Engineer: The target is a DUF2789 domain-containing protein from Oceanospirillaceae.

Target sequence: MLYYDTEMQQLFKQLGLNDDPDSIDDFIEQNKIYTHELHIADAPCWSKSQSDFLRESIYYDSKWSDSIDELDIILRN

Starting minibinder: MNAKERKEAWKQLLKEIRKLYKENPPLTQSDYVFLKQAAFLVKLGKKTPAEIRKIMKETLEEAKERAAQ

Predicted structure:
């Protein structure tokens, strides 16, 4: 059973995605990134507004930056 | 380190990696992913923060060497 902390669930909610653990697992399995050259914000699974949010949050070190970096790592593992 | 201490150390490393990437143009997107993956090993208890900071320094020096080629 995979566990996702409150911060990861809040990130999924902020992105407009279902935030229950099974939904997070499904998203990760369906949207794996297989190249190191693709920035997480450029992945094909995002809408433009989701992509913009991710890119800006990382660039400005928002409160979301750490959770986005964790998601980035998980999507590539 | 306990799990809480590892999580906090890992978060601090992520901040340092974001700054390093932003401030050092020779670092590529692939370098950035590599460093974040390496830092995650601290959260898992598989490496120390000092080991990751050494990897950050080595990766930056290698990137500078590549850019000078």
């Amino acid at each position: 059973m995979l566990y996702y902390d409150t911060e990861m669930q809040q990130l999924f909610k902020q992105l407009g995605l279902n935030d229950d653990p099974d939904s997070i697992d499904d998203f990760i399995e369906q949207n794996k990134i297989y190249t190191h050259e693709l920035h997480i914000a450029d992945a094909p699974c995002w809408s433009k507004s989701q992509s913009d949010f991710l890119r800006e949050s990382i660039y400005y070190d928002s409160k979301w930056s750490d959770s986005i970096d964790e998601l980035d790592i998980i999507l590539r593992n | 380190m306990n799990a809480k201490e590892r999580k906090e150390a890992w978060k601090q490393l992520l901040k340092e990696i974001r700054k390093l990437y932003k401030e050092n143009p020779p670092l590529t997107q692939s370098d950035y992913v590599f460093l974040k993956q390496a830092a995650f090993l601290v959260k898992l208890g598989k490496k120390t923060p000092a080991e990751i900071r050494k990897i950050m320094k080595e990766t930056l020096e290698e990137a500078k060497e590549r850019a000078a080629q």

Analyst: Every structure here is predicted, and every binding outcome is computed from those modelled interfaces rather than measured.

Engineer: The first step is Q29N, in the binder's second helix. How does it fare?

Analyst: It ranks better and becomes the working design. Q29 lies against target E37, L38 and H39 and hydrogen-bonds to the L38 backbone. N29 keeps that bond and the H39 contact, and adds a bond to the target's H36 backbone. Binder S30 now engages H36 too, so the shorter amide may let the helix settle closer to this loop.

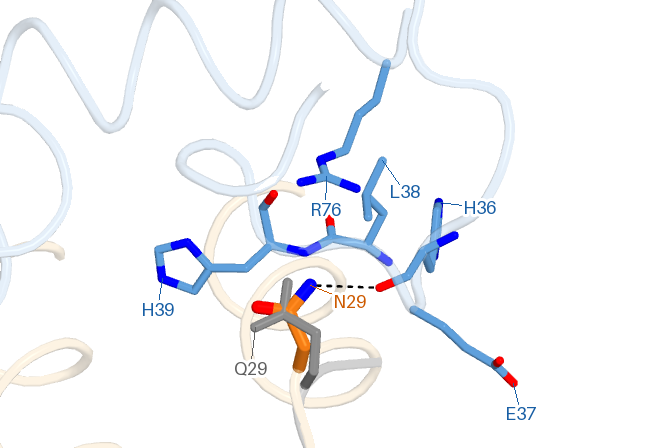
Q29N beside target H36, E37, L38 and H39, with the old side chain gray, the new one orange and target residues blue. Each close-up shows one of several predicted models, with close polar atoms joined by dashes; only those that persist from model to model count as bonds in the text.

Engineer: What about L14R in helix 1 with K43Q in helix 2?

Analyst: That pair ranks far lower. In the working design, L14 rests against target D66 and D69, and K43 forms a salt bridge with target E70. The variant cannot be placed reliably, so crowding at position 14 and the lost charge at 43 are only possible causes.

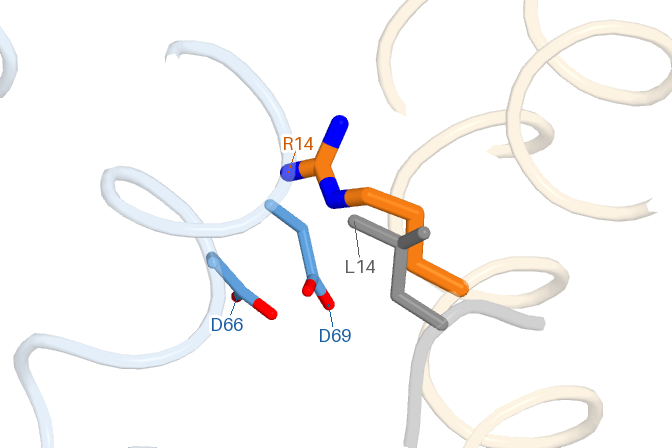
L14R with target D66 and D69.

Engineer: And L14K together with F40W, in helix 2?

Analyst: These swaps are predicted to weaken binding greatly. They replace the leucine beside target D66 and D69 and enlarge the ring that meets target I73. No dependable bound arrangement emerges to show which is responsible.

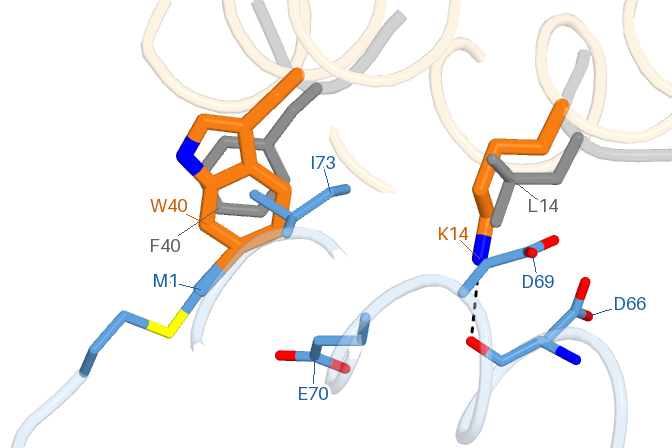
L14K and F40W with target D66, D69, E70 and I73.

Engineer: How do R18A and S30Q do?

Analyst: They rank much worse. From helix 1, R18 forms salt bridges with target D61, D66 and D69 and touches I58 and S65, while binder S30 bonds to the target's H36 backbone. The new pose is uncertain, but alanine cannot pair with acids, a plausible cost.

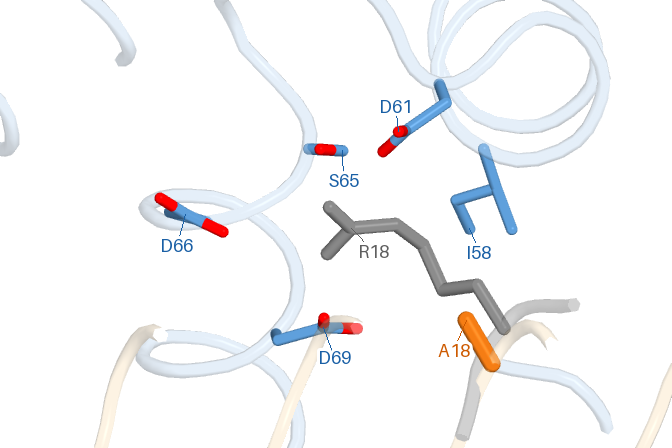
R18A with target I58, D61, S65, D66 and D69.

Engineer: Suppose a lysine in each of those helices becomes arginine, K11R and K43R.

Analyst: That is computed to be strongly unfavorable. R11 keeps the lysine's salt bridge to target E7 and adds others to D5 and D66, and R43 still pairs with target E70. Binder L14 loses touch with D66, but the contacts do not explain so large a drop.

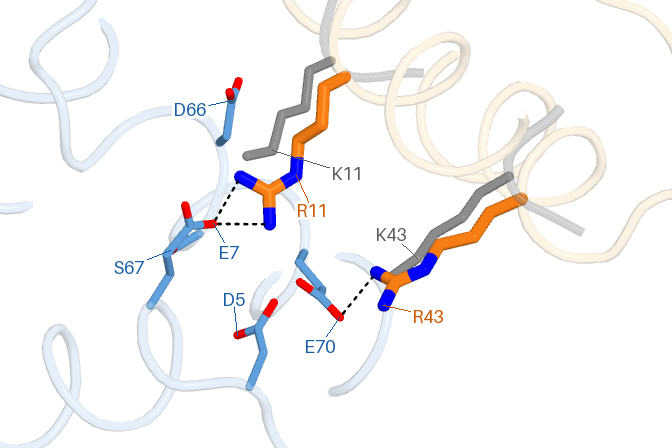
K11R and K43R with target D5, E7, D66 and E70.

Engineer: What happens with R18N and, in helix 2, Y32I?

Analyst: The design ranks far lower. N18 offers only a hydrogen bond to target D69 in place of arginine's network. Y32 grazes target H39, I58 and D69, whereas I32 finds no lasting partner. Binder K15 picks up target D61 and D66, apparently without making up the loss, and binder K36 loses its bridge to target D72.

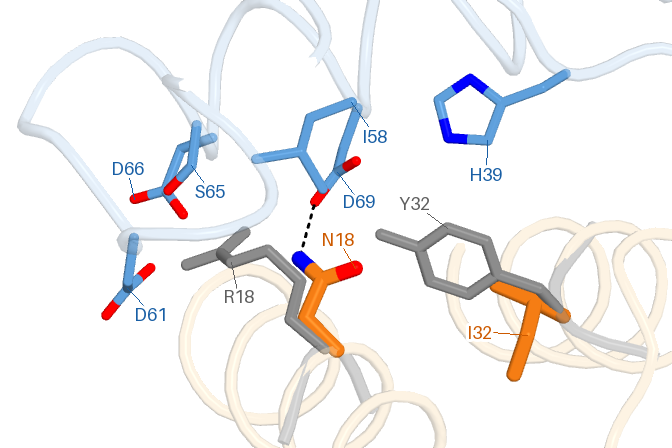
R18N and Y32I with target H39, I58, D61, D66 and D69.

Engineer: And K15R alone, in helix 1?

Analyst: It is expected to hurt considerably. K15 only brushes target D61, and R15 makes no consistent contact. The charge is unchanged, and the contacts leave this result unexplained.

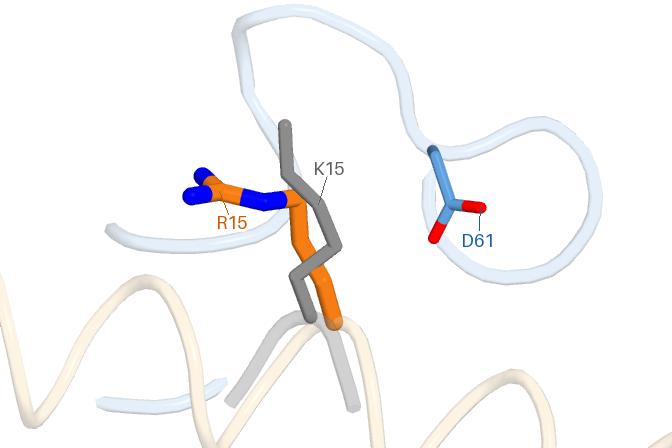
K15R with target D61.

Engineer: This step combines K22R in helix 1 with F40Y.

Analyst: It ranks higher, and both swaps join the working design. R22, like the lysine, lies against target Y59 and hydrogen-bonds to its backbone. The ring at 40 shifts its contact from target I73 to E70, where tyrosine's polar edge may be a better match. Neither swap can be credited alone.

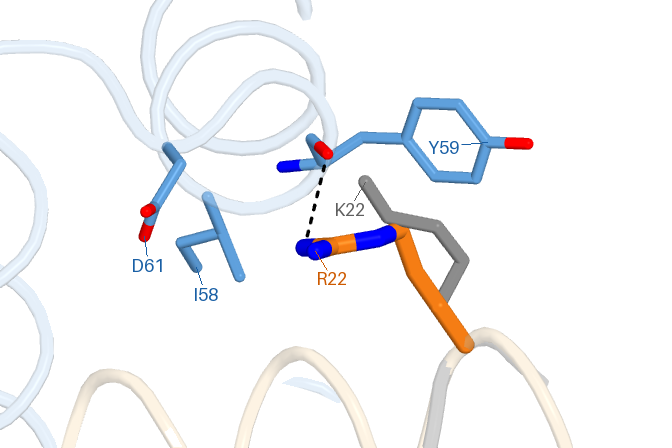
K22R with target I58, Y59 and D61.

Engineer: What do S30K and Y32E give?

Analyst: A much worse ranking. K30 still touches target H36 but gives up serine's hydrogen bonds to H36 and E37. E32 holds no stable contact, and its charge may be repelled by target D69, which the tyrosine skims. Binder R18 also loses its contacts with target I58 and S65.

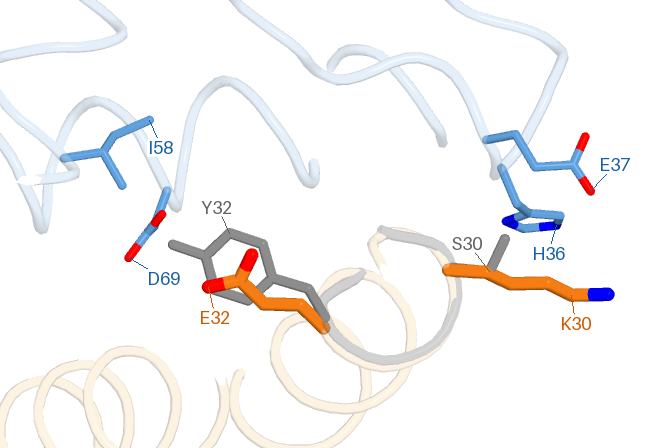
S30K and Y32E with target H36, E37, I58 and D69.

Engineer: How about K36R, in helix 2?

Analyst: It is predicted to weaken binding sharply. R36 retains the lysine's salt bridges to target D69 and D72 and its contact with I73. However, binder R18 slips from target I58 and S65, and binder R22 no longer rests against target Y59. The bulkier group may disturb how the neighboring helix sits.

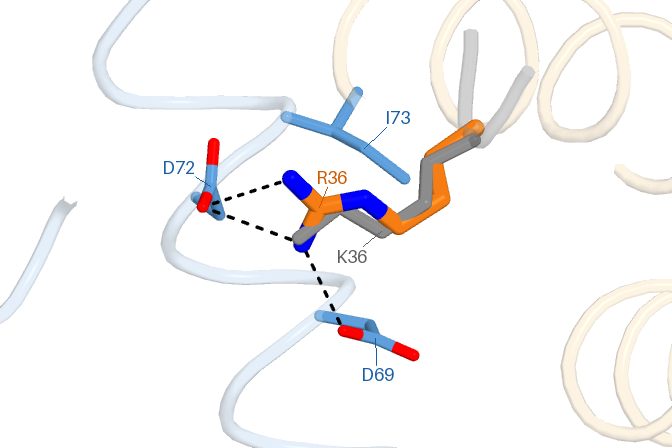
K36R with target D69, D72 and I73.

Engineer: And two aromatic swaps, W10F in helix 1 and Y32F?

Analyst: Together they are computed to be favorable, and both carry forward. F10 keeps tryptophan's contact with target E70 and also reaches I73. F32 settles against target I58, which tyrosine only skims. Better contact with these nonpolar side chains is a likely reason, though each swap's share is unknown.

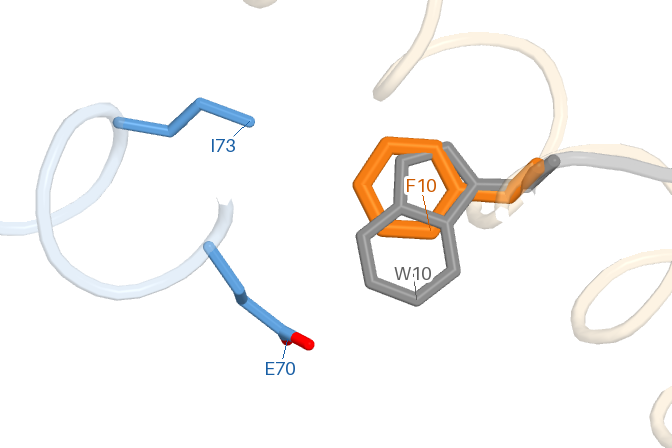
W10F with target E70 and I73.

Engineer: From there, what do R18L and F32Q do?

Analyst: They rank far worse, and the binder shifts on the target. L18 meets target L2 instead of the acidic cluster, while Q32 leaves target I58 for a faint contact with Y3. Binder N29 loses target L38 and H39. The replaced residues probably help set the binder's position.

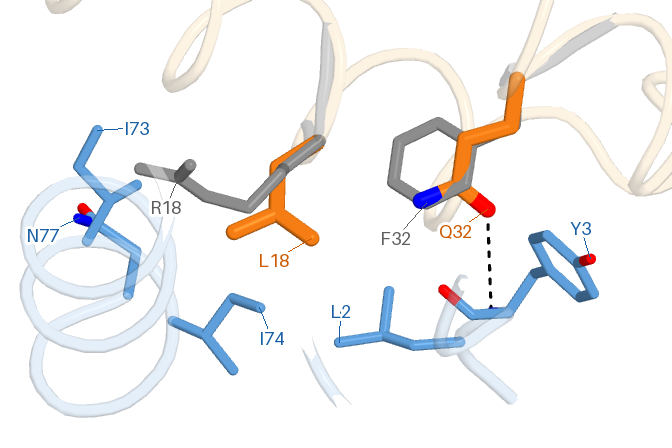
R18L and F32Q with target L2 and Y3, the old binder laid onto the new pose.

Engineer: What about R22E with Y40F?

Analyst: The pair is expected to hurt badly. In the working design, R22 contacts target Y59 and now also bridges to D61; E22 holds neither. F40 touches target E70 and I73, as Y40 does at this stage. That points to the charge reversal near D61 as the likelier cause.

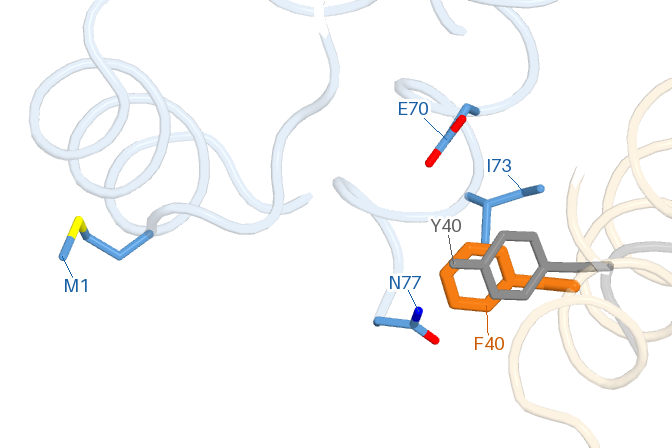
Y40F with target E70 and I73.

Engineer: And L14K paired with R18Q?

Analyst: This step ranks much lower. Both original residues contact target D66 and D69, and the variant has no trustworthy placement. A positive charge at 14 does not appear to substitute for the one removed at 18.

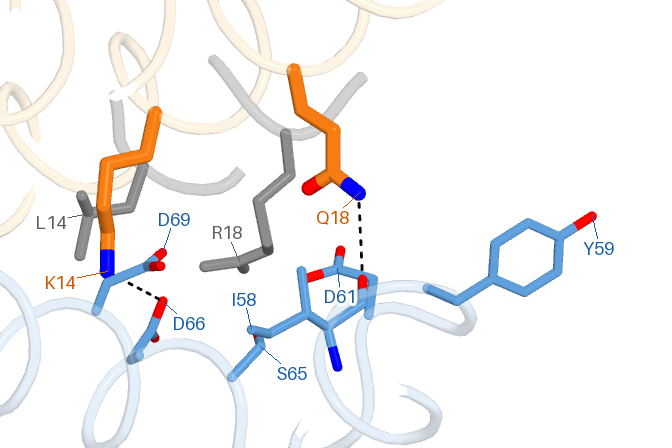
R18Q and L14K with target I58, D61, S65, D66 and D69.

Engineer: How do R18H and Y40V compare?

Analyst: They are computed to be highly unfavorable. H18 touches target I58, D61 and D69 and hydrogen-bonds to D69, but the salt bridges vanish, as suits a shorter, mostly neutral side chain. V40 keeps target I73 and loses E70. Either loss could contribute.

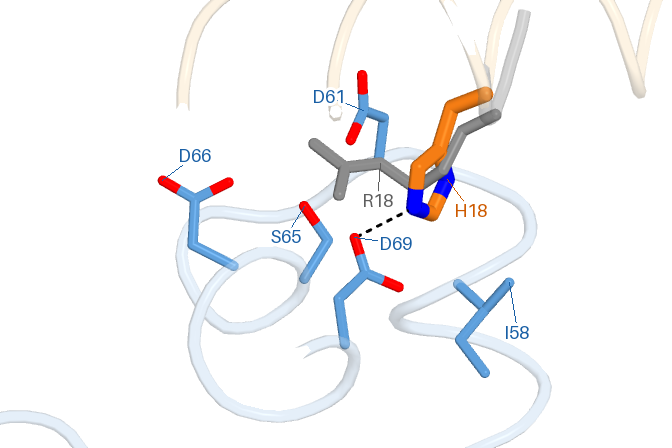
R18H with target I58, D61, S65, D66 and D69.

Engineer: What if the hydroxyl changes rings, with F32Y and Y40F?

Analyst: The result ranks worse. Y32 stays against target I58 and gains a hydrogen bond to D69, while F40 retains target I73 but not E70. The lost contact may matter, or the new bond may not repay the cost of taking a hydroxyl out of water.

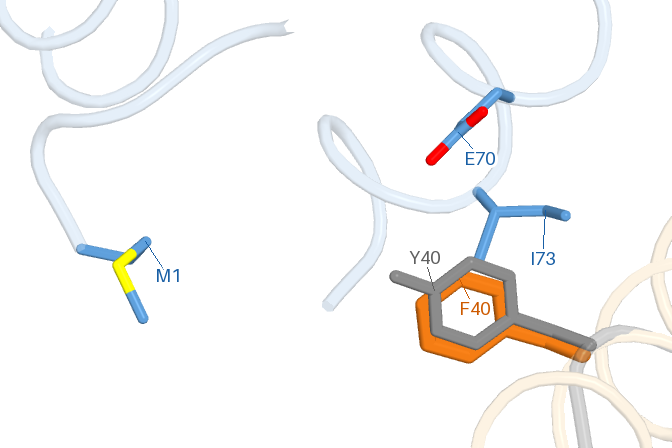
Y40F with target M1, E70 and I73.

Engineer: And R22K with A50E, in helix 3?

Analyst: It ranks about the same, so the working design stays. K22 preserves the contact and backbone bond with target Y59 but lacks the D61 salt bridge, suggesting that bridge is dispensable. Neither residue at binder position 50 engages the target consistently.

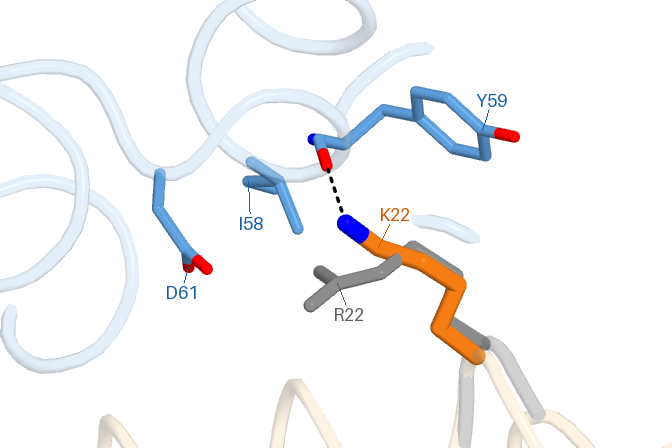
R22K with target I58, Y59 and D61.

Engineer: What does R22S do by itself?

Analyst: It is predicted to weaken binding. Serine loses target Y59 and D61, and elsewhere binder F32 leaves target I58 and binder R18 drops its bond to target S65. Position 22 seems to need a long, positive side chain that reaches Y59 and steadies nearby contacts.

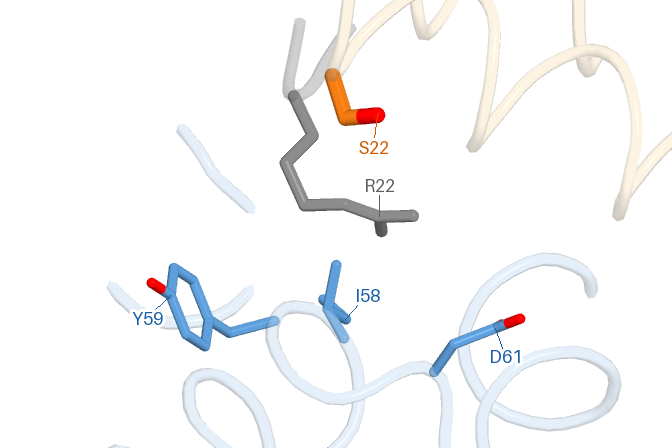
R22S with target I58, Y59 and D61.

Engineer: How about R18E with N29Q?

Analyst: That ranks far lower. R18E puts a negative charge where arginine faces target D61, D66 and D69, and N29Q undoes the earlier gain at the target's H36 loop. Repulsion is a reasonable inference, but the pose is too uncertain to read new contacts.

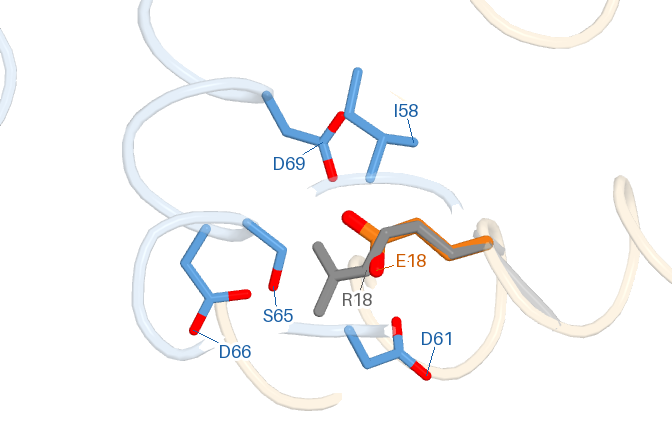
R18E with target D61, D66 and D69, the variant laid onto the earlier design's pose.

Engineer: Which design is best overall?

Analyst: The one carrying W10F, K22R, Q29N, Y32F and F40Y. It ranks far higher than the start, and its interface is predicted with confidence.

Final sequence: MNAKERKEAFKQLLKEIRKLYRENPPLTNSDFVFLKQAAYLVKLGKKTPAEIRKIMKETLEEAKERAAQ

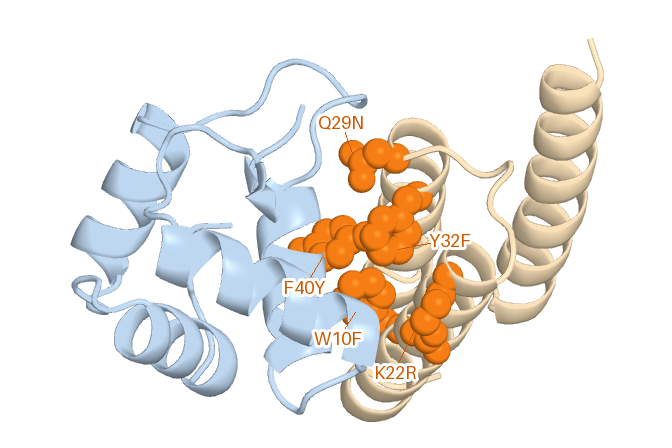
The whole final complex, target pale blue and binder pale orange, with side chains that differ from the start as orange spheres.

Engineer: So what does this target want from a binder?

Analyst: The predictions favor positive side chains across its acidic face. Binder R18 looks central, pairing with target D61, D66 and D69: every variant replacing it ranks far worse, though each carries a second swap. Around it, binder K7 and K11 meet target E7, K36 meets target D69 and D72, and K43 meets target E70. Arginine or lysine at 22 reaches target Y59.

They also favor small polar residues, N29 and S30, against the backbone of the target's H36 loop, with binder V33 and Q37 alongside. For packing, the preferred set is leucine at 14, phenylalanine at 32 against target I58, and phenylalanine at 10 with tyrosine at 40 over target E70 and I73.

They disfavor variants with acids at 18, 22 or 32, positive charge at 14, long side chains at 30, or serine at 22. Arginine is also no automatic upgrade on lysine: at 15, at 36, and at 11 and 43 together it ranks far lower, even where the model shows extra salt bridges.